User: My target is the bleomycin resistance protein from Pseudonocardiaceae: MADELTIPLLPCPSIDEIASFYEMLGFEITYRQTRPNPHVAVRRDAINLHFFGMDDYDPAQSYSTCLVIVADTNELYEAFAAGMRSVHGKRLIAGIPRMTRPRLRNDRYTGFTVVDPGGNWIRIH

My starting nanobody is: QVQLVESGGALVQPGGSLRLSCAASGFTIRLGVVRWYRQAPGKEREWVAGMLVVLGSTSYEDSVKGRFTISRDDARNTVYLQMNSLKPEDTAVYYCNVILRKDYWGQGTQVTVSS

Co-folded model of the target and the binder:
């Protein structure tokens, strides 16, 4: 069957910073380039995200977002949280970057959001 | 069925050139990130070069910059690694890797640079 693939390509002020952030969350850097246009690609399982660097970009002014549908939101949340604790000693719960927590509701976990260093909202459900 | 086949590995003298091919079947190589790796005997596999194929962007490990060039032939669904000014240190099995939904690897092709 067709193998079409959609890949979000999101802005950030620093591809080095975004790369370190996603490596902390267990992503692999699959492509990296500083010239002519800064670009980094990251991948974790079927989650494939690309970022382009813009020196003057303000993460606080970002409206960039994408939706990531996963089989088990809490399992992914716990993996991301473990990465954050291993690097920062705690989860990042405020500011940019940060991550919200899924809630247990009707015996199922809700989604959660990662706000990355580019101010991009990665909404996981 | 997805398949990657490398070819073009050979024995060459120092200063010589080779062109490696990475031919894909079962998917369109233009959709992927193509990476070339190499592994010398007794050493860990190391990244050599990469191409974000749809955009034509390329990146190279420092020791091969200026000597190695990635190119593509969309009609043949193939990516190439042109290796010039070869040195004994370039001796290795060269692997093509393509990243899409999952990683695809070829079986490797042997390059030997020896006088």
């Amino acid at each position: 069957m067709a193998d079409e693939l959609t890949i979000p390509l999101l802005p950030c002020p620093s591809i080095d910073e975004i790369a370190s952030f996603y490596e902390m969350l267990g992503f692999e850097i699959t492509y990296r380039q500083t010239r002519p246009n800064p670009h980094v690609a990251v991948r974790r399982d079927a989650i494939n995200l690309h970022f382009f660097g813009m020196d003057d970009y303000d993460p606080a002014q970002s409206y960039s977002t994408c939706l990531v549908i996963v089989a088990d939101t809490n399992e992914l949340y716990e993996a991301f949280a473990a990465g954050m604790r291993s690097v920062h000693g705690k989860r990042l719960i405020a500011g940019i970057p940060r991550m919200t927590r899924p809630r247990l509701r009707n015996d199922r976990y809700t989604g959660f959001t990662v706000v990355d260093p580019g101010g991009n909202w990665i909404r996981i459900h | 069925q997805v398949q990657l086949v490398e070819s073009g590995g050979a024995l060459v003298q120092p200063g010589g050139s080779l062109r490696l091919s990475c031919a894909a079947s079962g998917f369109t190589i233009r959709l992927g990130v193509v990476r070339w790796y190499r592994q010398a005997p007794g050493k860990e596999r190391e990244w050599v070069a990469g191409m974000l194929v749809v955009l034509g962007s390329t990146s190279y490990e420092d020791s091969v910059k200026g000597r190695f060039t990635i190119s593509r032939d969309d009609a043949r669904n193939t990516v190439y690694l042109q290796m010039n000014s070869l040195k004994p240190e370039d001796t290795a099995v060269y692997y093509c890797n393509v990243i899409l939904r999952k990683d695809y690897w070829g079986q490797g092709t042997q390059v030997t640079v020896s006088s």

Where is the binding site?

Model: It lies mainly on the target's strands, at Glu28 through Gln33, Leu9, His39, Ala41, Arg43 and His50, with loop residues Ala2 through Leu5 and Asn37 alongside. Numbering is sequential along each chain, without an antibody scheme. All structures and binding effects here are computed, and only experiments could confirm them.

User: What happens if I make L31F and R35K in the nanobody?

Model: Both are in CDR1, and their partners are unknown because the starting nanobody has no reliable placement on the target. The pair is predicted to impair binding. The mutant is also unplaced, so contacts offer no explanation.

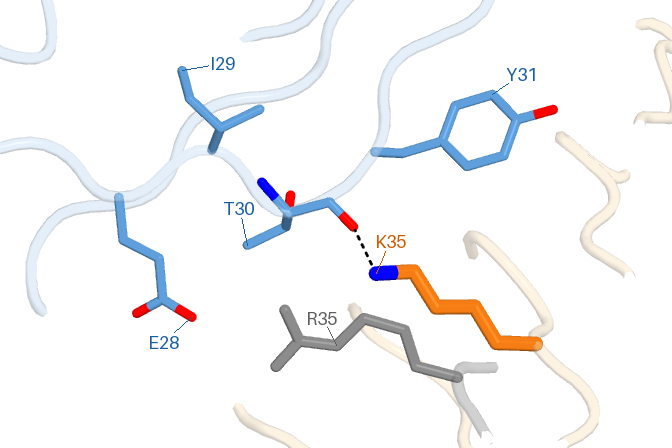
R35K near target Glu28, Thr30 and Tyr31, with the old side chain gray, the new one orange and target residues blue. Throughout, dashed lines are the polar contacts of just the one model drawn; the text goes by what most predictions agree on, which may be fewer bonds.

User: And L52R with K102A?

Model: Leu52 is in CDR2 and Lys102 in CDR3, neither with known partners. This mutant is also predicted to impair binding. Moving a positive charge between the loops yields no dependable pose.

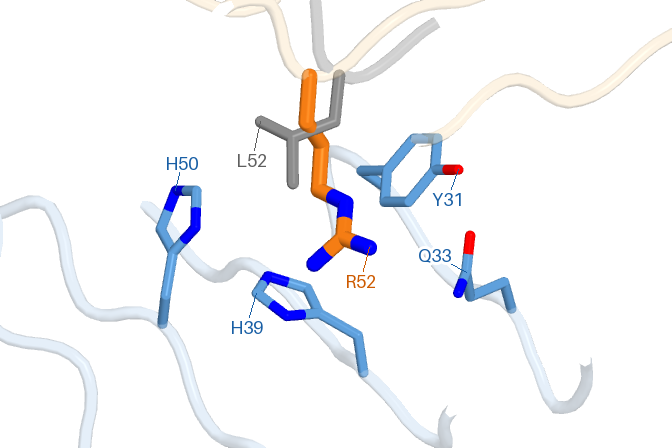
L52R near target Tyr31, His39 and His50.

User: What if L52R comes with S59V instead?

Model: Ser59, also in CDR2, likewise has no assigned contacts. Predicted binding is impaired, and the pose stays uncertain. Both arginine mutants fare worse, though neither tests that mutation alone.

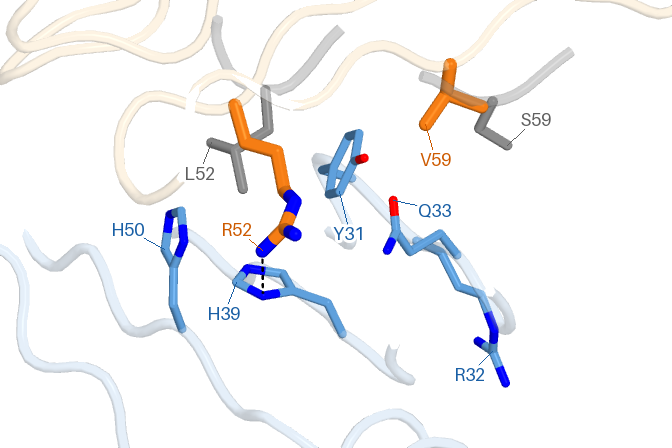
L52R and S59V near target Tyr31, Arg32 and His39.

User: How about G50P and L52M?

Model: These CDR2 residues have no established contacts either. The mutations are predicted to impair binding, with no settled pose. Proline might strain a backbone suited to glycine, but that is conjecture. The starting nanobody remains the parent sequence.

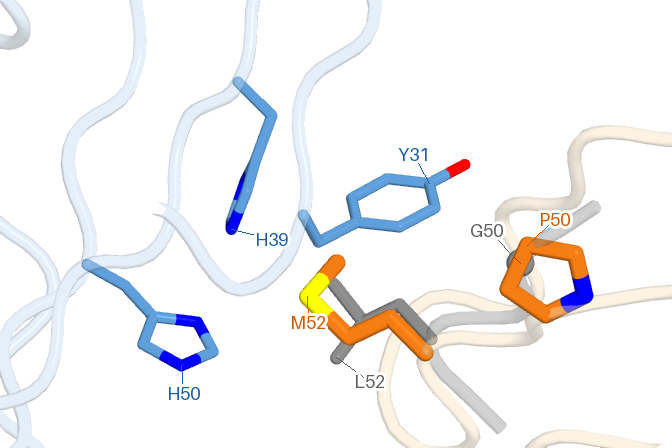
G50P and L52M near target Tyr31, His39 and His50.

User: What do S57W and L100Q do?

Model: Ser57 in CDR2 and Leu100 in CDR3 start without defined partners. Together the mutations are predicted to improve binding, and this becomes the parent sequence. A credible pose emerges: Trp57 rests against the target's Tyr31, Gln33, Asn37 and His39 and makes a backbone hydrogen bond with Tyr31. Gln100 makes one with target Asn48. The broad indole plausibly covers a surface that serine cannot, though the two mutations share the credit.

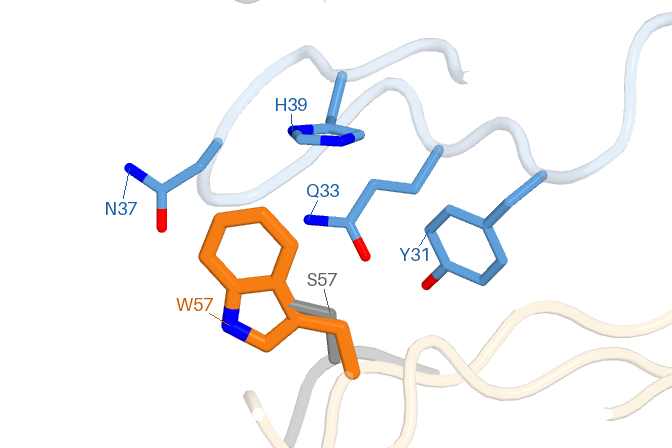
S57W near target Tyr31, Gln33, Asn37 and His39.

User: From that parent, what about R35K and L52N?

Model: Arg35 forms a salt bridge with target Glu28 and touches Thr30, while Leu52 nestles against target Tyr31, His39 and His50. The mutant is predicted to impair binding severely, and the pose is no longer reliable. Lysine keeps the charge but lacks arginine's forked hydrogen-bonding group, and polar asparagine may suit those rings poorly.

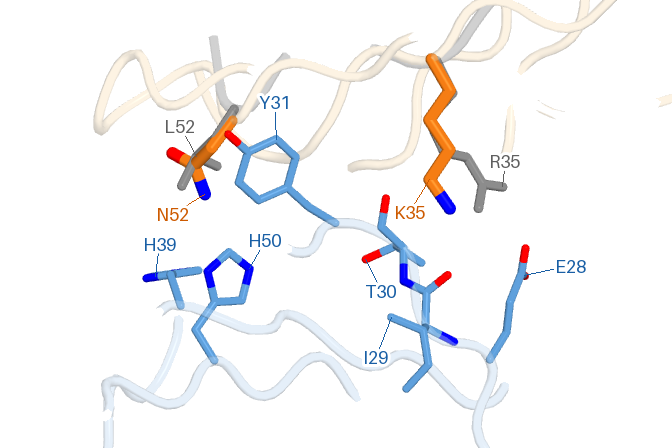
R35K and L52N, overlaid on the parent's pose, near target Glu28, Tyr31 and His39.

User: And T28F with Q100T?

Model: Thr28 in CDR1 grazes target Asp3, and Gln100 has its backbone bond with Asn48. Predicted binding is essentially unchanged, so the parent sequence stays. Phe28 leans on Asp3, while Thr100 only brushes target Leu5 and Asn48. The lost hydrogen bond may matter little, unless the added contact offsets it.

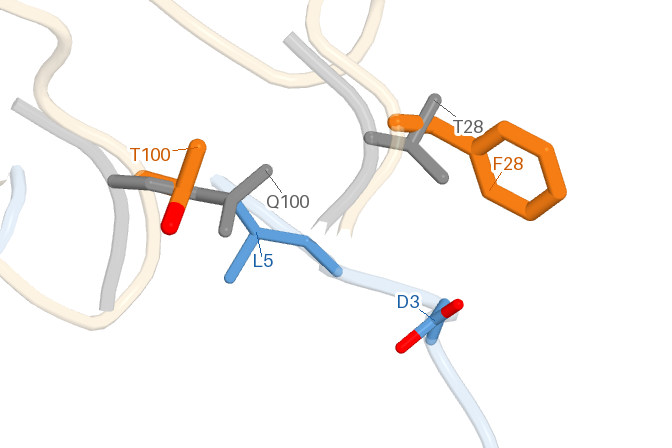
T28F and Q100T near target Asp3 and Leu5.

User: What about L52I and S59Y?

Model: Leu52 sits against the three target rings. Ser59 touches Tyr31 and hydrogen-bonds to the backbone of target Arg32. These mutations are predicted to impair binding sharply, leaving no trustworthy pose. Isoleucine branches closer to the backbone than leucine, and tyrosine's hydroxyl lies much farther out than serine's, so either could spoil a close fit.

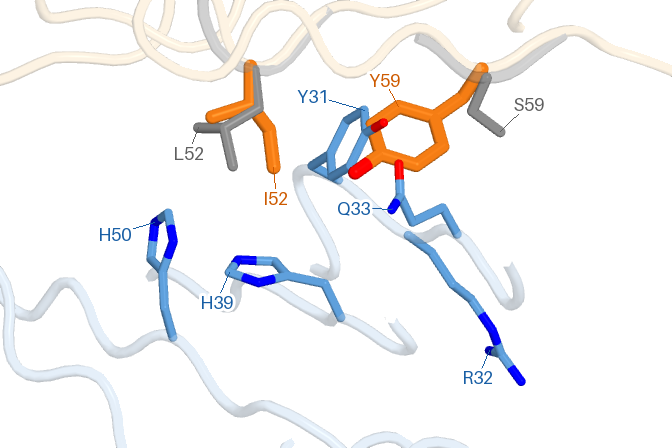
L52I and S59Y, overlaid on the parent's pose, near target Tyr31, Arg32 and His39.

User: Suppose I make R35S and L52V.

Model: Arg35 supplies the Glu28 salt bridge, and Leu52 the contact with the rings. Shortening both is predicted to impair binding greatly. The placement becomes uncertain, probably because serine cannot form that bridge and valine fills less space.

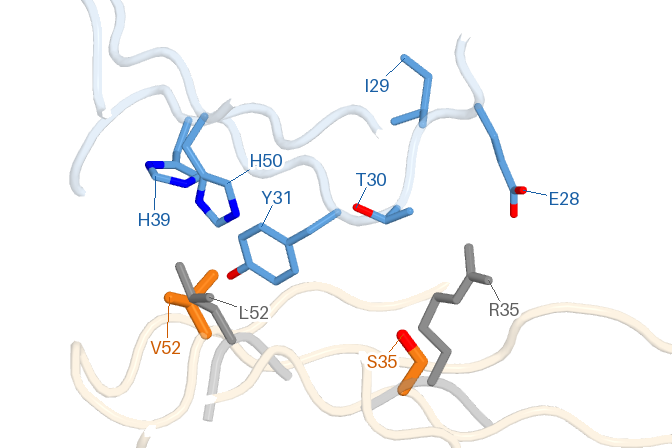
R35S and L52V near target Glu28, Tyr31 and His39.

User: How do L52F and T58P fare?

Model: Both residues meet target Tyr31, Leu52 through its side chain and Thr58, also in CDR2, through a backbone hydrogen bond. The pair is predicted to impair binding heavily, and no convincing pose remains. Proline lacks an amide hydrogen and restricts the backbone, which could disrupt that pairing. Phenylalanine may also crowd the site.

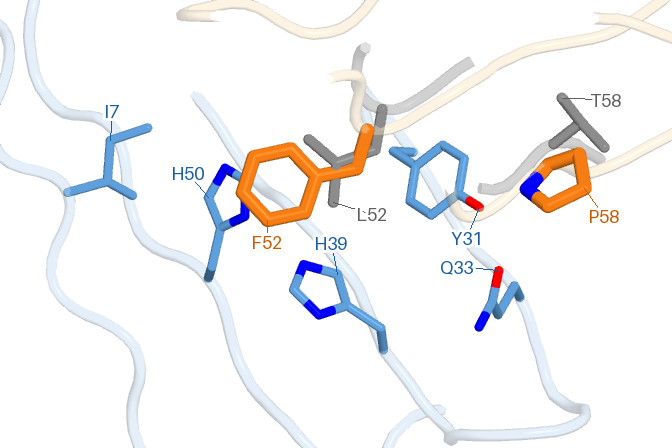
L52F and T58P near target Tyr31, His39 and His50.

User: What about W57Q with I99E?

Model: Trp57 covers the patch around target Gln33, Asn37 and His39, and Ile99 in CDR3 lies against target Thr30 and Arg43. Predicted binding is badly impaired, with no dependable pose. Glutamate might seem a match for Arg43, but it would also bring negative charge toward Glu28, and both mutations give up nonpolar surface.

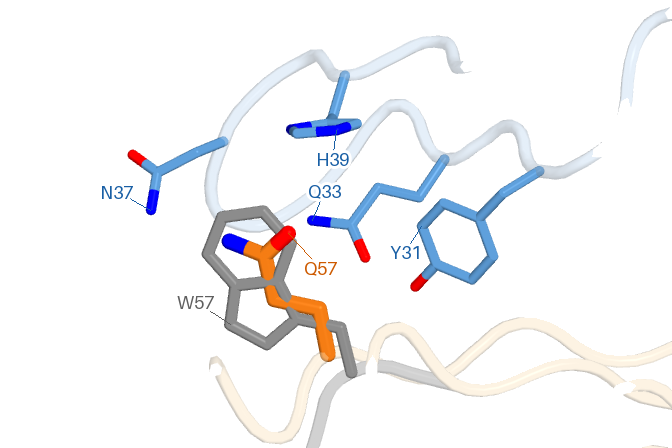
W57Q near target Tyr31, Gln33, Asn37 and His39.

User: And W57S with I99L?

Model: The same contacts are at stake, Trp57 on its patch and Ile99 on Thr30 and Arg43. This too is predicted to impair binding severely. The pose is lost even though position 99 stays hydrophobic and Gln100 remains. That points toward the missing tryptophan, although leucine's different shape could contribute.

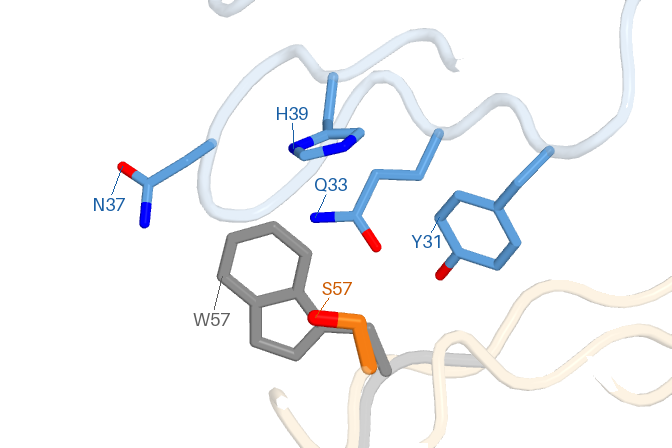
W57S near target Tyr31, Gln33, Asn37 and His39.

User: What do L31V and T58S do?

Model: The nanobody's Leu31 touches target Asp3, and Thr58 has its backbone bond with target Tyr31. Binding is predicted to stay about level, and the parent sequence is kept. Val31 meets Leu5 instead, while Ser58 preserves the bond. Trp57 no longer rests against Tyr31, nor nanobody Arg101 against Leu5. Position 58 seems to need its backbone more than its methyl group.

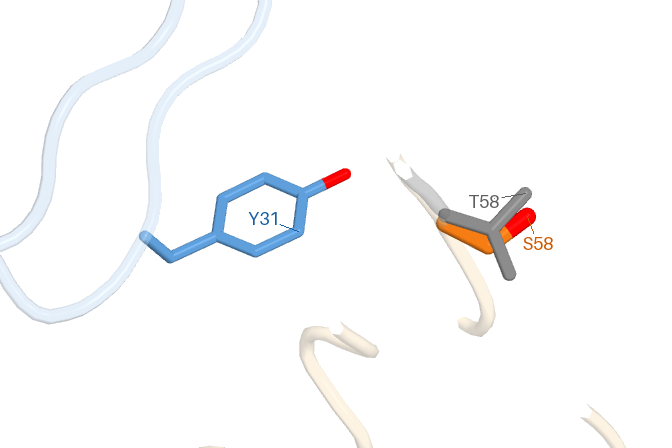
T58S near target Tyr31.

User: How about W57S with R101L?

Model: Trp57 spans its usual patch, while Arg101 in CDR3 hydrogen-bonds to the backbone of target Glu4 and touches Leu5. The combination is predicted to impair binding greatly, and the placement turns unreliable. Leucine's side chain cannot hydrogen-bond, but the recurring loss whenever Trp57 is replaced makes that residue the likelier explanation.

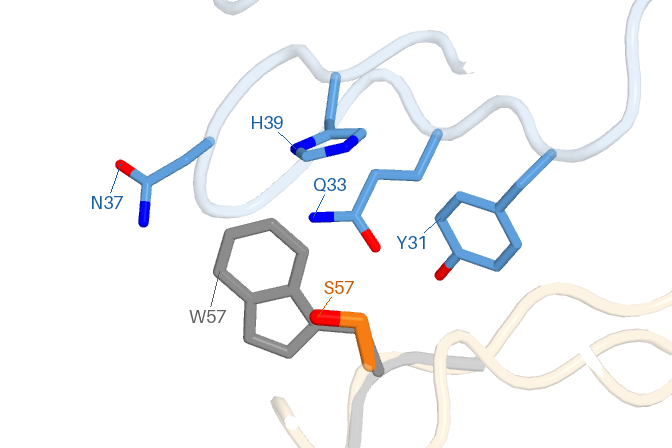
W57S near target Tyr31, Gln33, Asn37 and His39.

User: And V33I with L55W?

Model: Val33 in CDR1 touches target Tyr31, and Leu55 in CDR2 has no consistent partner. These mutations are predicted to improve binding, giving a new parent sequence. Ile33 reaches Thr30 as well as Tyr31, and Trp55 lightly contacts target Leu9 and His39. Both probably add nonpolar coverage around the existing interface, though their shares cannot be separated.

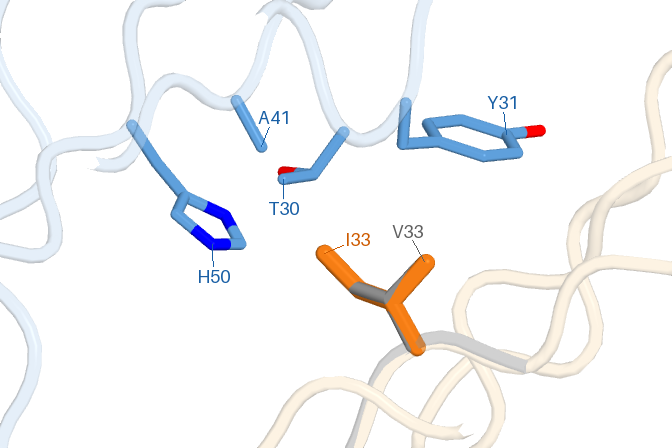
V33I near target Thr30, Tyr31, Ala41 and His50.

User: What happens with L31K and D103E?

Model: Leu31 lies against target Asp3, and Asp103 in CDR3 forms a salt bridge with target Arg43. The mutant is predicted to improve binding and becomes the parent sequence. Glu103 keeps the bridge, although it approaches the like-charged Glu28. Lys31 has no stable partner, but nanobody Arg30 gains a salt bridge with Asp3 as Thr28 loses a hydrogen bond to it. The gain may come from that rearrangement or from glutamate's longer reach.

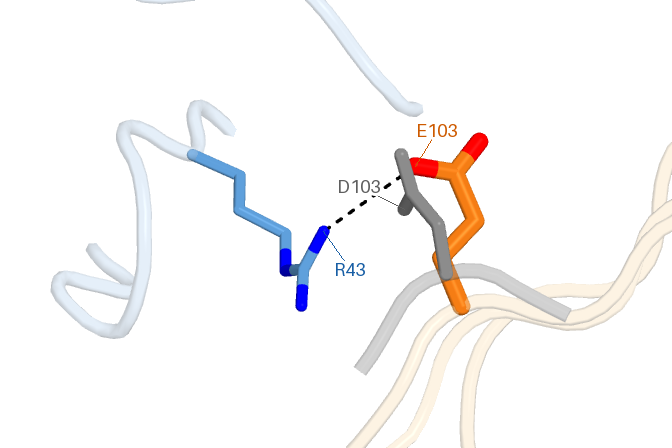
D103E near target Arg43.

User: What about R30L and Q100D?

Model: Arg30 in CDR1 has that Asp3 bridge, and Gln100 now only skims target Leu5. Predicted binding hardly changes, so the parent sequence stands. Leu30 makes no lasting contact, and Asp100 still skims Leu5. Arg101 takes over at Asp3 with a salt bridge and a hydrogen bond to its backbone, which likely compensates.

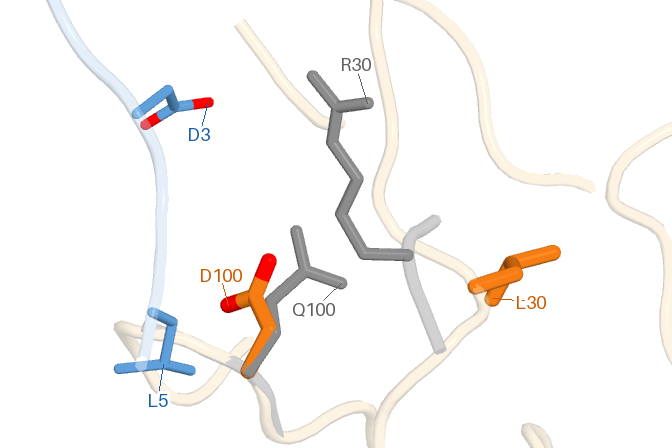
R30L and Q100D near target Asp3 and Leu5.

User: And L52Y with S59T?

Model: In this parent, Leu52 contacts target Tyr31 and His39, while Ser59 touches Tyr31 and bonds to the Arg32 backbone. The pair is predicted to impair binding severely. Tyr52 actually adds contact with His50 and hydrogen bonds to both histidines. However, Thr59 keeps only the Tyr31 contact, and Arg30 loses its Asp3 bridge. The bulkier residues may shift the nanobody at a cost the new bonds do not repay.

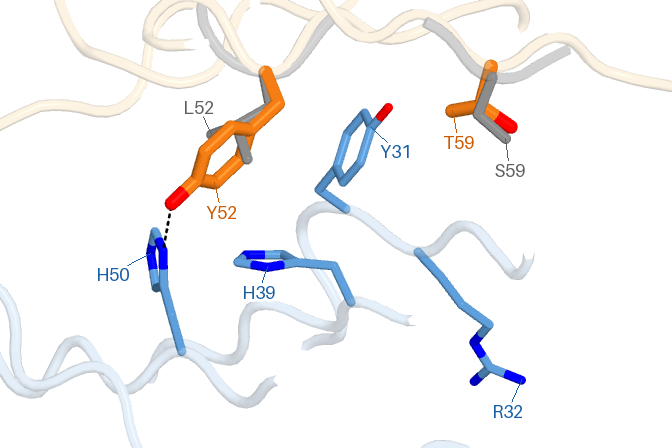
L52Y and S59T near target Tyr31, Arg32, His39 and His50.

User: Which design is best overall?

Model: The one carrying L31K, V33I, L55W, S57W, L100Q and D103E. It is predicted to bind far better than the starting nanobody, with moderate confidence in its interface.

Its sequence is: QVQLVESGGALVQPGGSLRLSCAASGFTIRKGIVRWYRQAPGKEREWVAGMLVVWGWTSYEDSVKGRFTISRDDARNTVYLQMNSLKPEDTAVYYCNVIQRKEYWGQGTQVTVSS

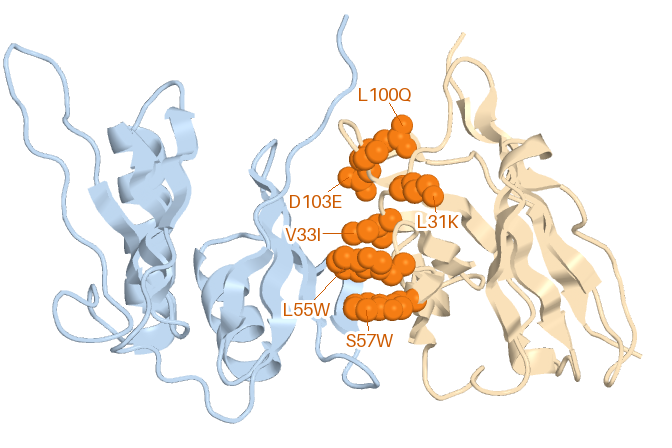
The final complex, with the target pale blue, the nanobody pale orange and side chains that differ from the start as orange spheres.

User: What does this target want from a binder?

Model: The predictions favor a close fit around the target's Tyr31. In CDR2, that means a broad aromatic like Trp57, leucine at 52, a backbone at 58 free to hydrogen-bond, and a small serine at 59 for the Arg32 backbone. Hydrophobic Ile33, Ile99 and Trp55 extend the coverage to target Thr30, Arg43 and Leu9.

They also favor complementary charges: Arg35 for target Glu28, an acidic residue at 103 for target Arg43, and an arginine at 30 or 101 for target Asp3. Nanobody positions 28, 31 and 100 appear more tolerant.

The predictions argue against shrinking Trp57, putting proline at 58, enlarging Ser59, or replacing Arg35, Leu52 or Ile99, even with similar residues. Since every mutant pairs two mutations, these preferences for single positions remain inferences.